# Notebook: a 71-residue minibinder against a DUF5615 family PIN-like protein

The target is a DUF5615 family PIN-like protein from Hymenobacter; the chain used may be one domain of it.

Target: MPEFLIDANLPKRLRFWHNESCIFLPDDEWHDSLVWNYAHAHNLTIVTKDGDFEKLALGSGPPVVIILCVGRASRQEMWSILQHWWAAARDASRQPDCRLVRIFPDCIEVVESASLIF

Starting binder: MPRARPYSAIDAAALARGLFASYTIGPDGVTVRDRDGRVLAVFPARTARERRRIAAEIRRHVRRYLRRLAQ

Folding the sequences together gives this model.
Amino acid sequence: MPEFLIDANLPKRLRFWHNESCIFLPDDEWHDSLVWNYAHAHNLTIVTKDGDFEKLALGSGPPVVIILCVGRASRQEMWSILQHWWAAARDASRQPDCRLVRIFPDCIEVVESASLIF
Amino acid sequence: MPRARPYSAIDAAALARGLFASYTIGPDGVTVRDRDGRVLAVFPARTARERRRIAAEIRRHVRRYLRRLAQ
């Protein structure tokens, strides 16, 4: 059973994805709302570079969103960033209270639903 | 030069006031921030394993605090 939904704006040919249980979206055919509803219905974590999913994650989650905040990184740069940070981001995304994970070149940032109680 | 606190001495007062909004895991450790992005605490860590352990402990302390508020 797949865990991650890989948005069309990410390079599909990264060997990195072979170690994960992933579904890849086709090219940009789906509106963000369809992607969101599909991920929700199938219990998938969305992996994307699209900041529009941030608002949905913070307002409506689940599903959890992992956003690659990497700018214009080349494929090799993106591979290097994911080698450093993906395991931490994945572990965070699996926690019950996680809403959003941002992956930056030098760190990750984790936003949790617990911050909403106050 | 101020020294980051050891993890076992986490500032429970900052977490208890409900200011916690996010945490950042980076090469020098784990940083806890409030809703305005202000740093509440820094926990130094040298390895990925130590950083993961610190992040897990931060989450556990937050859950303990939230359970106390619900009582």

No binding was measured for anything here: structures and outcomes alike are computed predictions.

## R17E

Under the R17E variant, interaction with the target is predicted to be unaffected, so the mutation is not kept. R17, on the binder's helix 1, only grazes target F118, and E17 has no lasting contact. Binder L66 now reaches F118 instead. Reversing the charge probably matters little because this residue does so little at the interface.

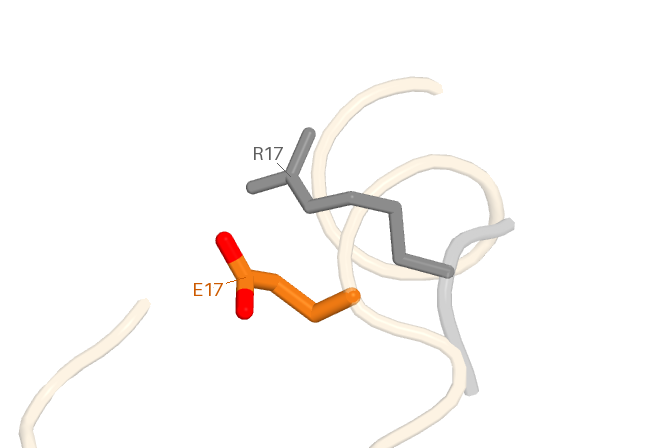
Close-up of R17E, with the old side chain in gray and the new one in orange; no target residue, which would be blue, is close enough to be drawn. Here and below, any dashes link polar atoms that lie close in one sampled model; some don't hold up in repeat predictions, and the text doesn't count them.

## Y7I + V32P

If you make Y7I + V32P in this binder, predicted binding to the target goes up by a large margin, and both mutations are carried forward. Y7 sits in a loop and V32 in strand 2, and neither position meets the target before or after. What does appear is a salt bridge between binder R52, on helix 2, and target D91. Opposite charges suit each other there, which may be part of the gain. The two mutations were made together, so neither can be credited alone.

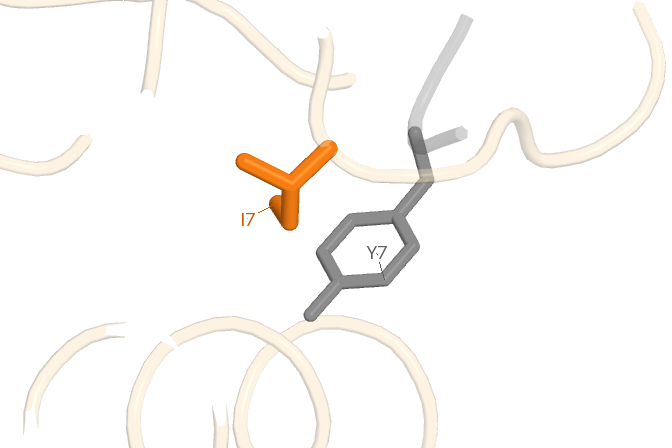
Close-up of Y7I, with the old binder laid onto the new pose; no target residue is close enough to be drawn.

## L19G

Scoring of L19G against the target places it above the working design, a plain predicted gain, and G19 is kept. The residue lies in the loop just before strand 1, and neither leucine nor glycine holds a contact with the target. Glycine is smaller and more flexible, which might let the neighboring strand settle better, but the contacts don't show this.

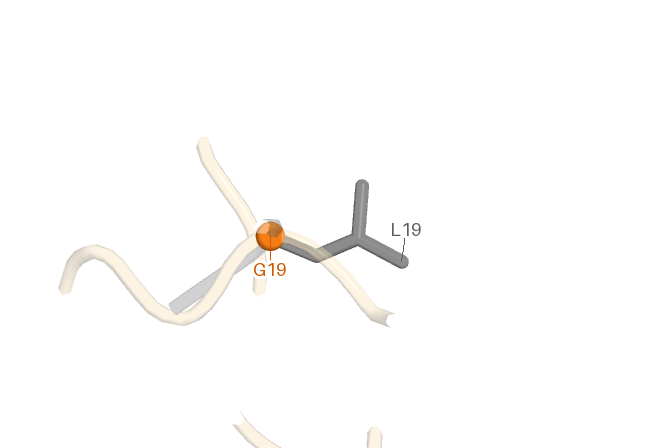
Close-up of L19G; no target residue is close enough to be drawn.

## A12P

Following A12P, predicted binding to the target is enhanced, again plainly, and P12 joins the working design. Position 12 is on helix 1, away from the target in both versions. Proline is often a risk within a helix, yet here it is predicted to help. The contacts offer no explanation.

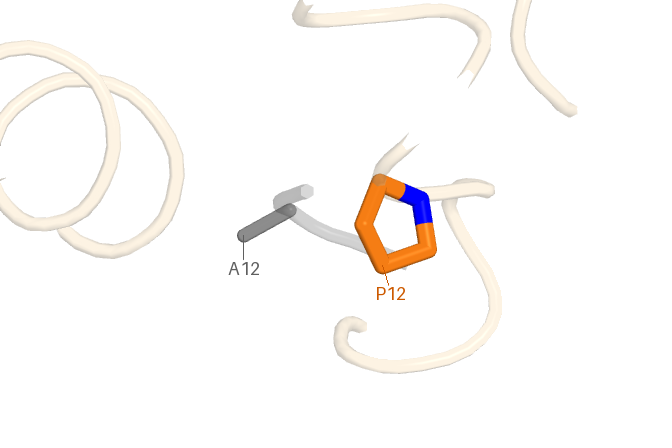
Close-up of A12P, with the old binder laid onto the new pose; no target residue is close enough to be drawn.

## Q71R

Variant Q71R | predicted target affinity versus the working design | similar. Q71 stays. This is the binder's last residue, and neither side chain forms a lasting contact. The added positive charge seems to find no partner on the target, which would fit the flat result.

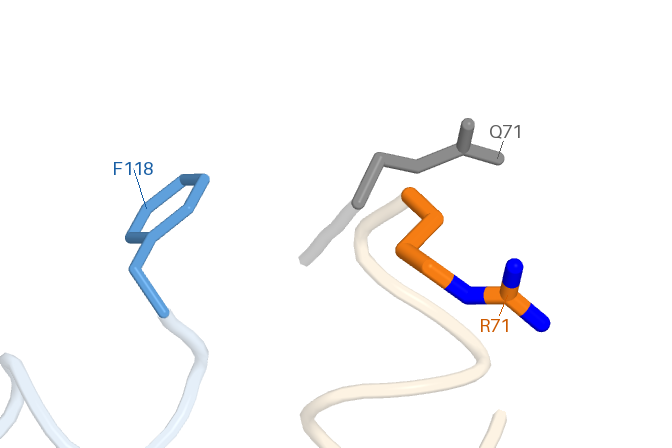
Close-up of Q71R, with target residue F118 drawn.

## I25V + R35Y

Adding I25V + R35Y to the binder should make binding much weaker, by prediction, and the working design is unchanged. On strand 1, V25 keeps what I25 had: a backbone-to-backbone hydrogen bond with target I108 and contact with that residue's side chain. In a loop, R35 brushes target L116, while Y35 has no firm contact.

Nearby, binder F20 trades target E112 for L58 and V111, and G19 gains a backbone hydrogen bond with A114. Valine is slightly smaller than isoleucine and may fill the space by I108 less well, but the pair was never separated, so the cause stays open.

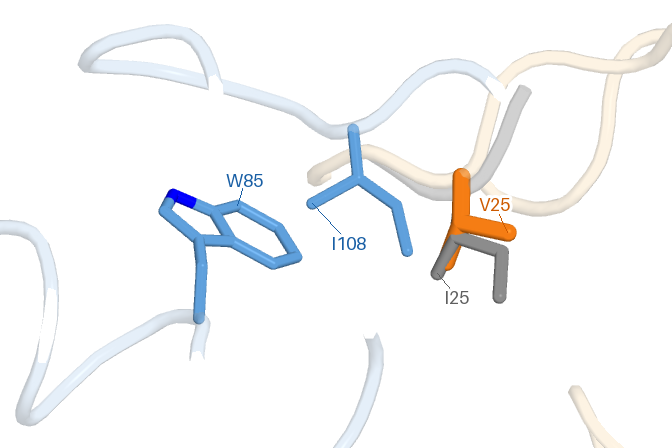
Close-up of I25V, with target residues W85 and I108 drawn.

## A70V

Under the A70V variant, interaction with the target is predicted to be disfavoured, by a plain margin, and A70 stays. Near the end of helix 2, A70 rests against target F118; V70 loses that contact. Valine is just as greasy as alanine but bulkier, so the likely problem is room rather than polarity.

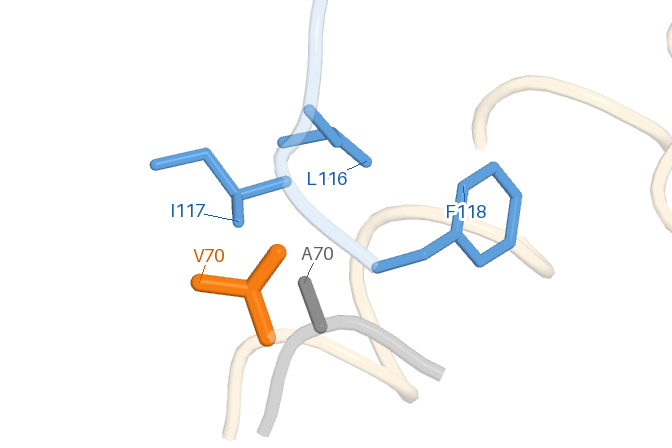
Close-up of A70V, with target residues L116, I117 and F118 drawn.

## Y23L

If you make Y23L in this binder, predicted binding to the target goes down sharply, and Y23 is retained. Y23 is on strand 1, where its backbone bonds to that of target V110 and its side chain lies along V110 and E112. L23 keeps the backbone bond but loses the side-chain contacts. A new salt bridge from binder R59 to E112 doesn't rescue the prediction. Leucine lacks tyrosine's aromatic ring and hydroxyl, and that loss probably matters here.

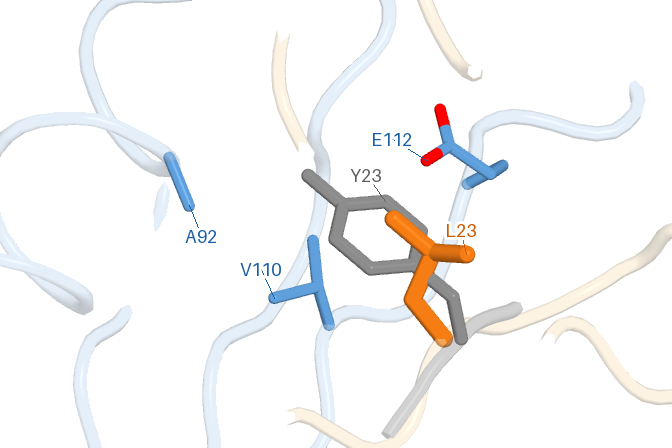
Close-up of Y23L, with target residues A92, V110 and E112 drawn.

## L66F

Scoring of L66F against the target places it far below the working design, a predicted loss, so L66 stays. On helix 2, L66 lightly touches target I117, whereas F66 presses against A114. Strand 1 changes too: S22 gains a hydrogen bond and contact with E109, and T24 leaves C107 for E109. The larger ring may gain its own contact at the expense of the strand's arrangement.

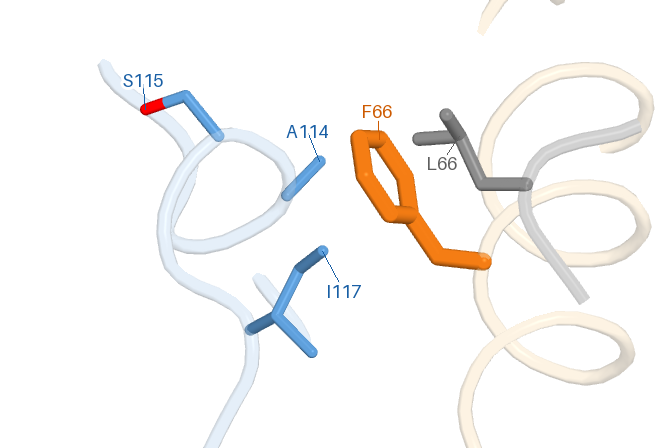
Close-up of L66F, with target residues A114, S115 and I117 drawn.

## T24M

Following T24M, predicted binding to the target is greatly reduced, and T24 remains. On strand 1, T24 meets target C107. M24 touches more of the target, namely F104, C107, I108 and E109, and R59 comes to rest on E112, but the whole binder moves. The longer side chain probably needs space that the original placement doesn't offer.

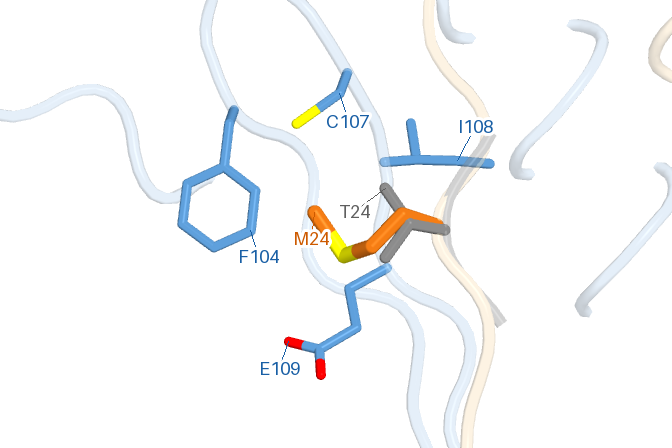
Close-up of T24M, with target residues F104, C107, I108 and E109 drawn.

## F20W

Variant F20W | predicted target affinity versus the working design | much lower. F20 stays. It sits in the loop entering strand 1, against target E112. W20 spreads over L58, R99, V111, E112 and S113, and the binder shifts. G19 gains a backbone hydrogen bond with A114, while Y23 and R59 both gain polar links to E112. Both side chains are aromatic, so size is the likelier difficulty.

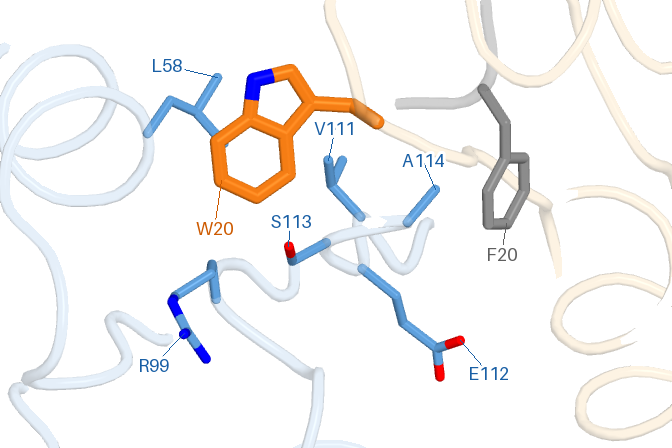
Close-up of F20W, with the old binder laid onto the new pose and target residues L58, R99, V111, E112, S113 and A114 drawn.

## G26F

Adding G26F to the binder should make binding weaker, a plain predicted loss, and G26 is kept. At this strand 1 position, glycine sits lightly by target W85, D106 and C107. F26 makes firmer contact with C107 alone. A large ring probably crowds a spot where having no side chain works.

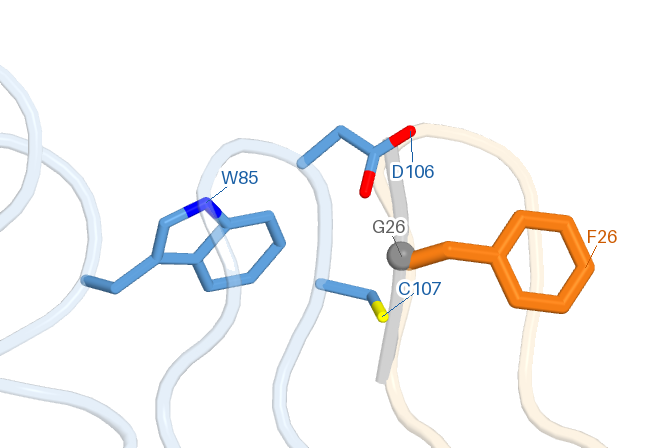
Close-up of G26F, with target residues W85, D106 and C107 drawn.

## H61F

Under the H61F variant, interaction with the target is predicted to be strongly disfavoured, and H61 stays. This helix 2 position has no lasting contact with the target in either version, so the contacts don't explain the drop. Phenylalanine does replace a polar ring with a greasy one, which may affect the binder itself.

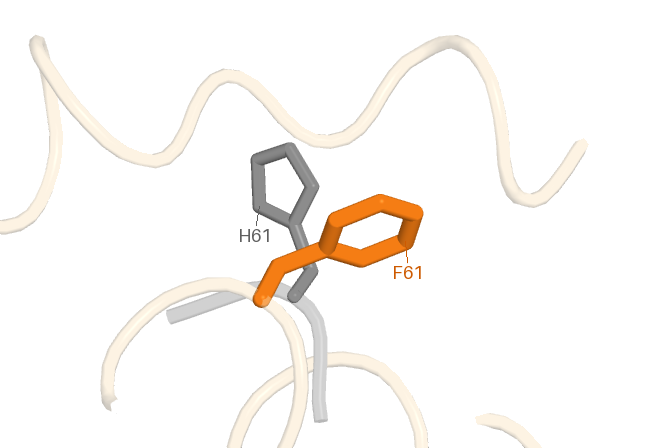
Close-up of H61F; no target residue is close enough to be drawn.

## Y23K

If you make Y23K in this binder, predicted binding to the target goes down by a large margin, and Y23 again stays. K23 keeps the backbone bond and side-chain contact with target V110, and it forms a salt bridge with E112. R59 also gains a hydrogen bond to Q95. Even a well-matched charge doesn't make up for the tyrosine. Like leucine before it, lysine has no aromatic ring.

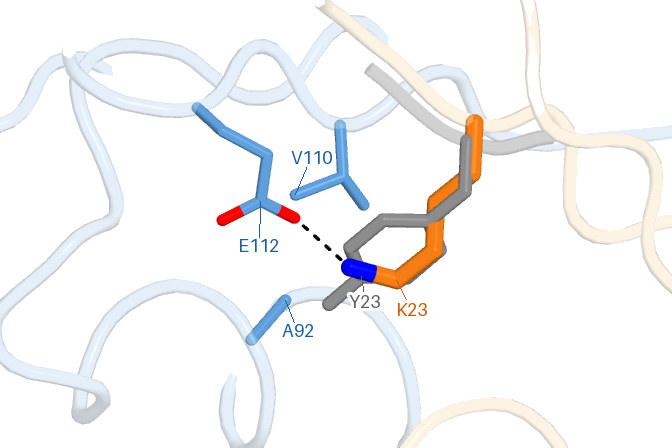
Close-up of Y23K, with target residues A92, V110 and E112 drawn.

## S22F

Scoring of S22F against the target places it below the working design, a plain predicted loss, so S22 remains. On strand 1, S22 touches target V111; F22 covers both E109 and V111, but the binder shifts. A21 gives up its backbone pairing with E112 for a backbone hydrogen bond to S115, F20 moves from E112 to S115, and T24 loses C107. Y23 gains a hydrogen bond to E112. The bulk of phenylalanine seems to disturb the strand's pairing.

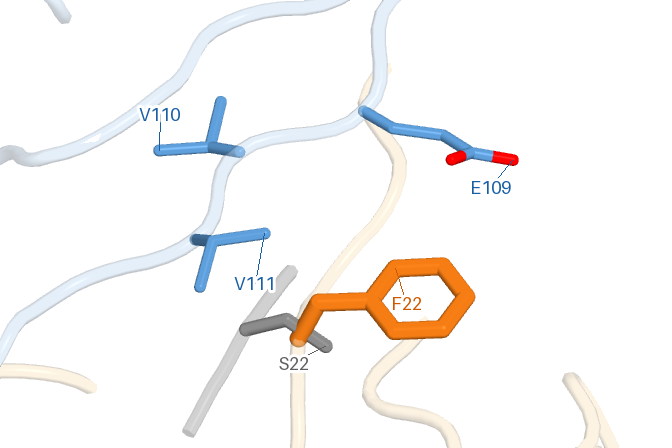
Close-up of S22F, with target residues E109, V110 and V111 drawn.

## R59M + R63Y

Following R59M + R63Y, predicted binding to the target is greatly reduced, and neither mutation is kept. Both positions are on helix 2. R59 lies along target Q95, while M59 turns to E112. R63 only skims D97, while Y63 settles on D97 and L116. On strand 1, S22 gains a hydrogen bond and contact with E109, and T24 swaps C107 for E109. Two positive charges are lost near acidic D97 and E112, a plausible cost, though the pair leaves each mutation's share unknown.

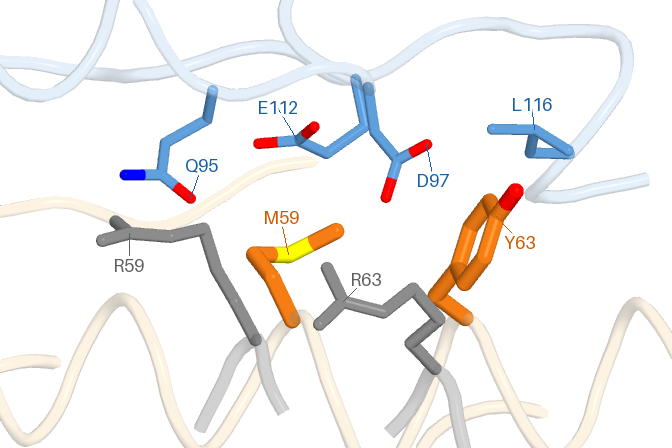
Close-up of R63Y and R59M, with target residues Q95, D97, E112 and L116 drawn.

## The overall best

The best design carries Y7I, V32P, L19G and A12P, and is predicted to be far better than the starting binder, with a confidently modelled interface.

Final binder: MPRARPISAIDPAALARGGFASYTIGPDGVTPRDRDGRVLAVFPARTARERRRIAAEIRRHVRRYLRRLAQ

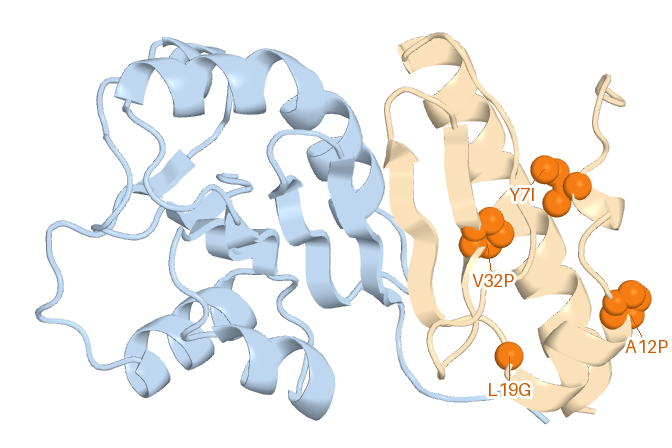
The whole final complex, with the target in pale blue, the binder in pale orange, and the side chains that differ from the start as orange spheres.

## What this target wants from a binder

The predictions favor a strand laid along target residues 107 to 112. Backbone bonds from A21, Y23 and I25 pair with E112, V110 and I108, and the side chains between and beside them need to fit closely.

Position 23 favors tyrosine: leucine and lysine both fall far short, even though each keeps the backbone bond. Positions 22 and 24 favor small serine and threonine, 26 favors glycine, and 20 favors phenylalanine over the larger tryptophan. Isoleucine at 25 looks suitable, but valine was tried only alongside R35Y.

On helix 2, small A70 suits F118, and L66 is favored over phenylalanine. Arginine fits the acidic surroundings: R52 pairs with D91, and R59 and R63 look worth keeping, though those two were only changed together. P27, resting on W85, was never varied.

Avoid added bulk at these contact positions, and don't trust a longer list of contacts by itself: T24M and F20W both touch more of the target and are predicted to be much worse. Watch T24's contact with C107, which is also lost in L66F, S22F and R59M + R63Y, all predicted to be weaker. Finally, don't ignore residues away from the interface. All four retained mutations lie there, and so does the costly H61F, for reasons the contacts leave largely unexplained.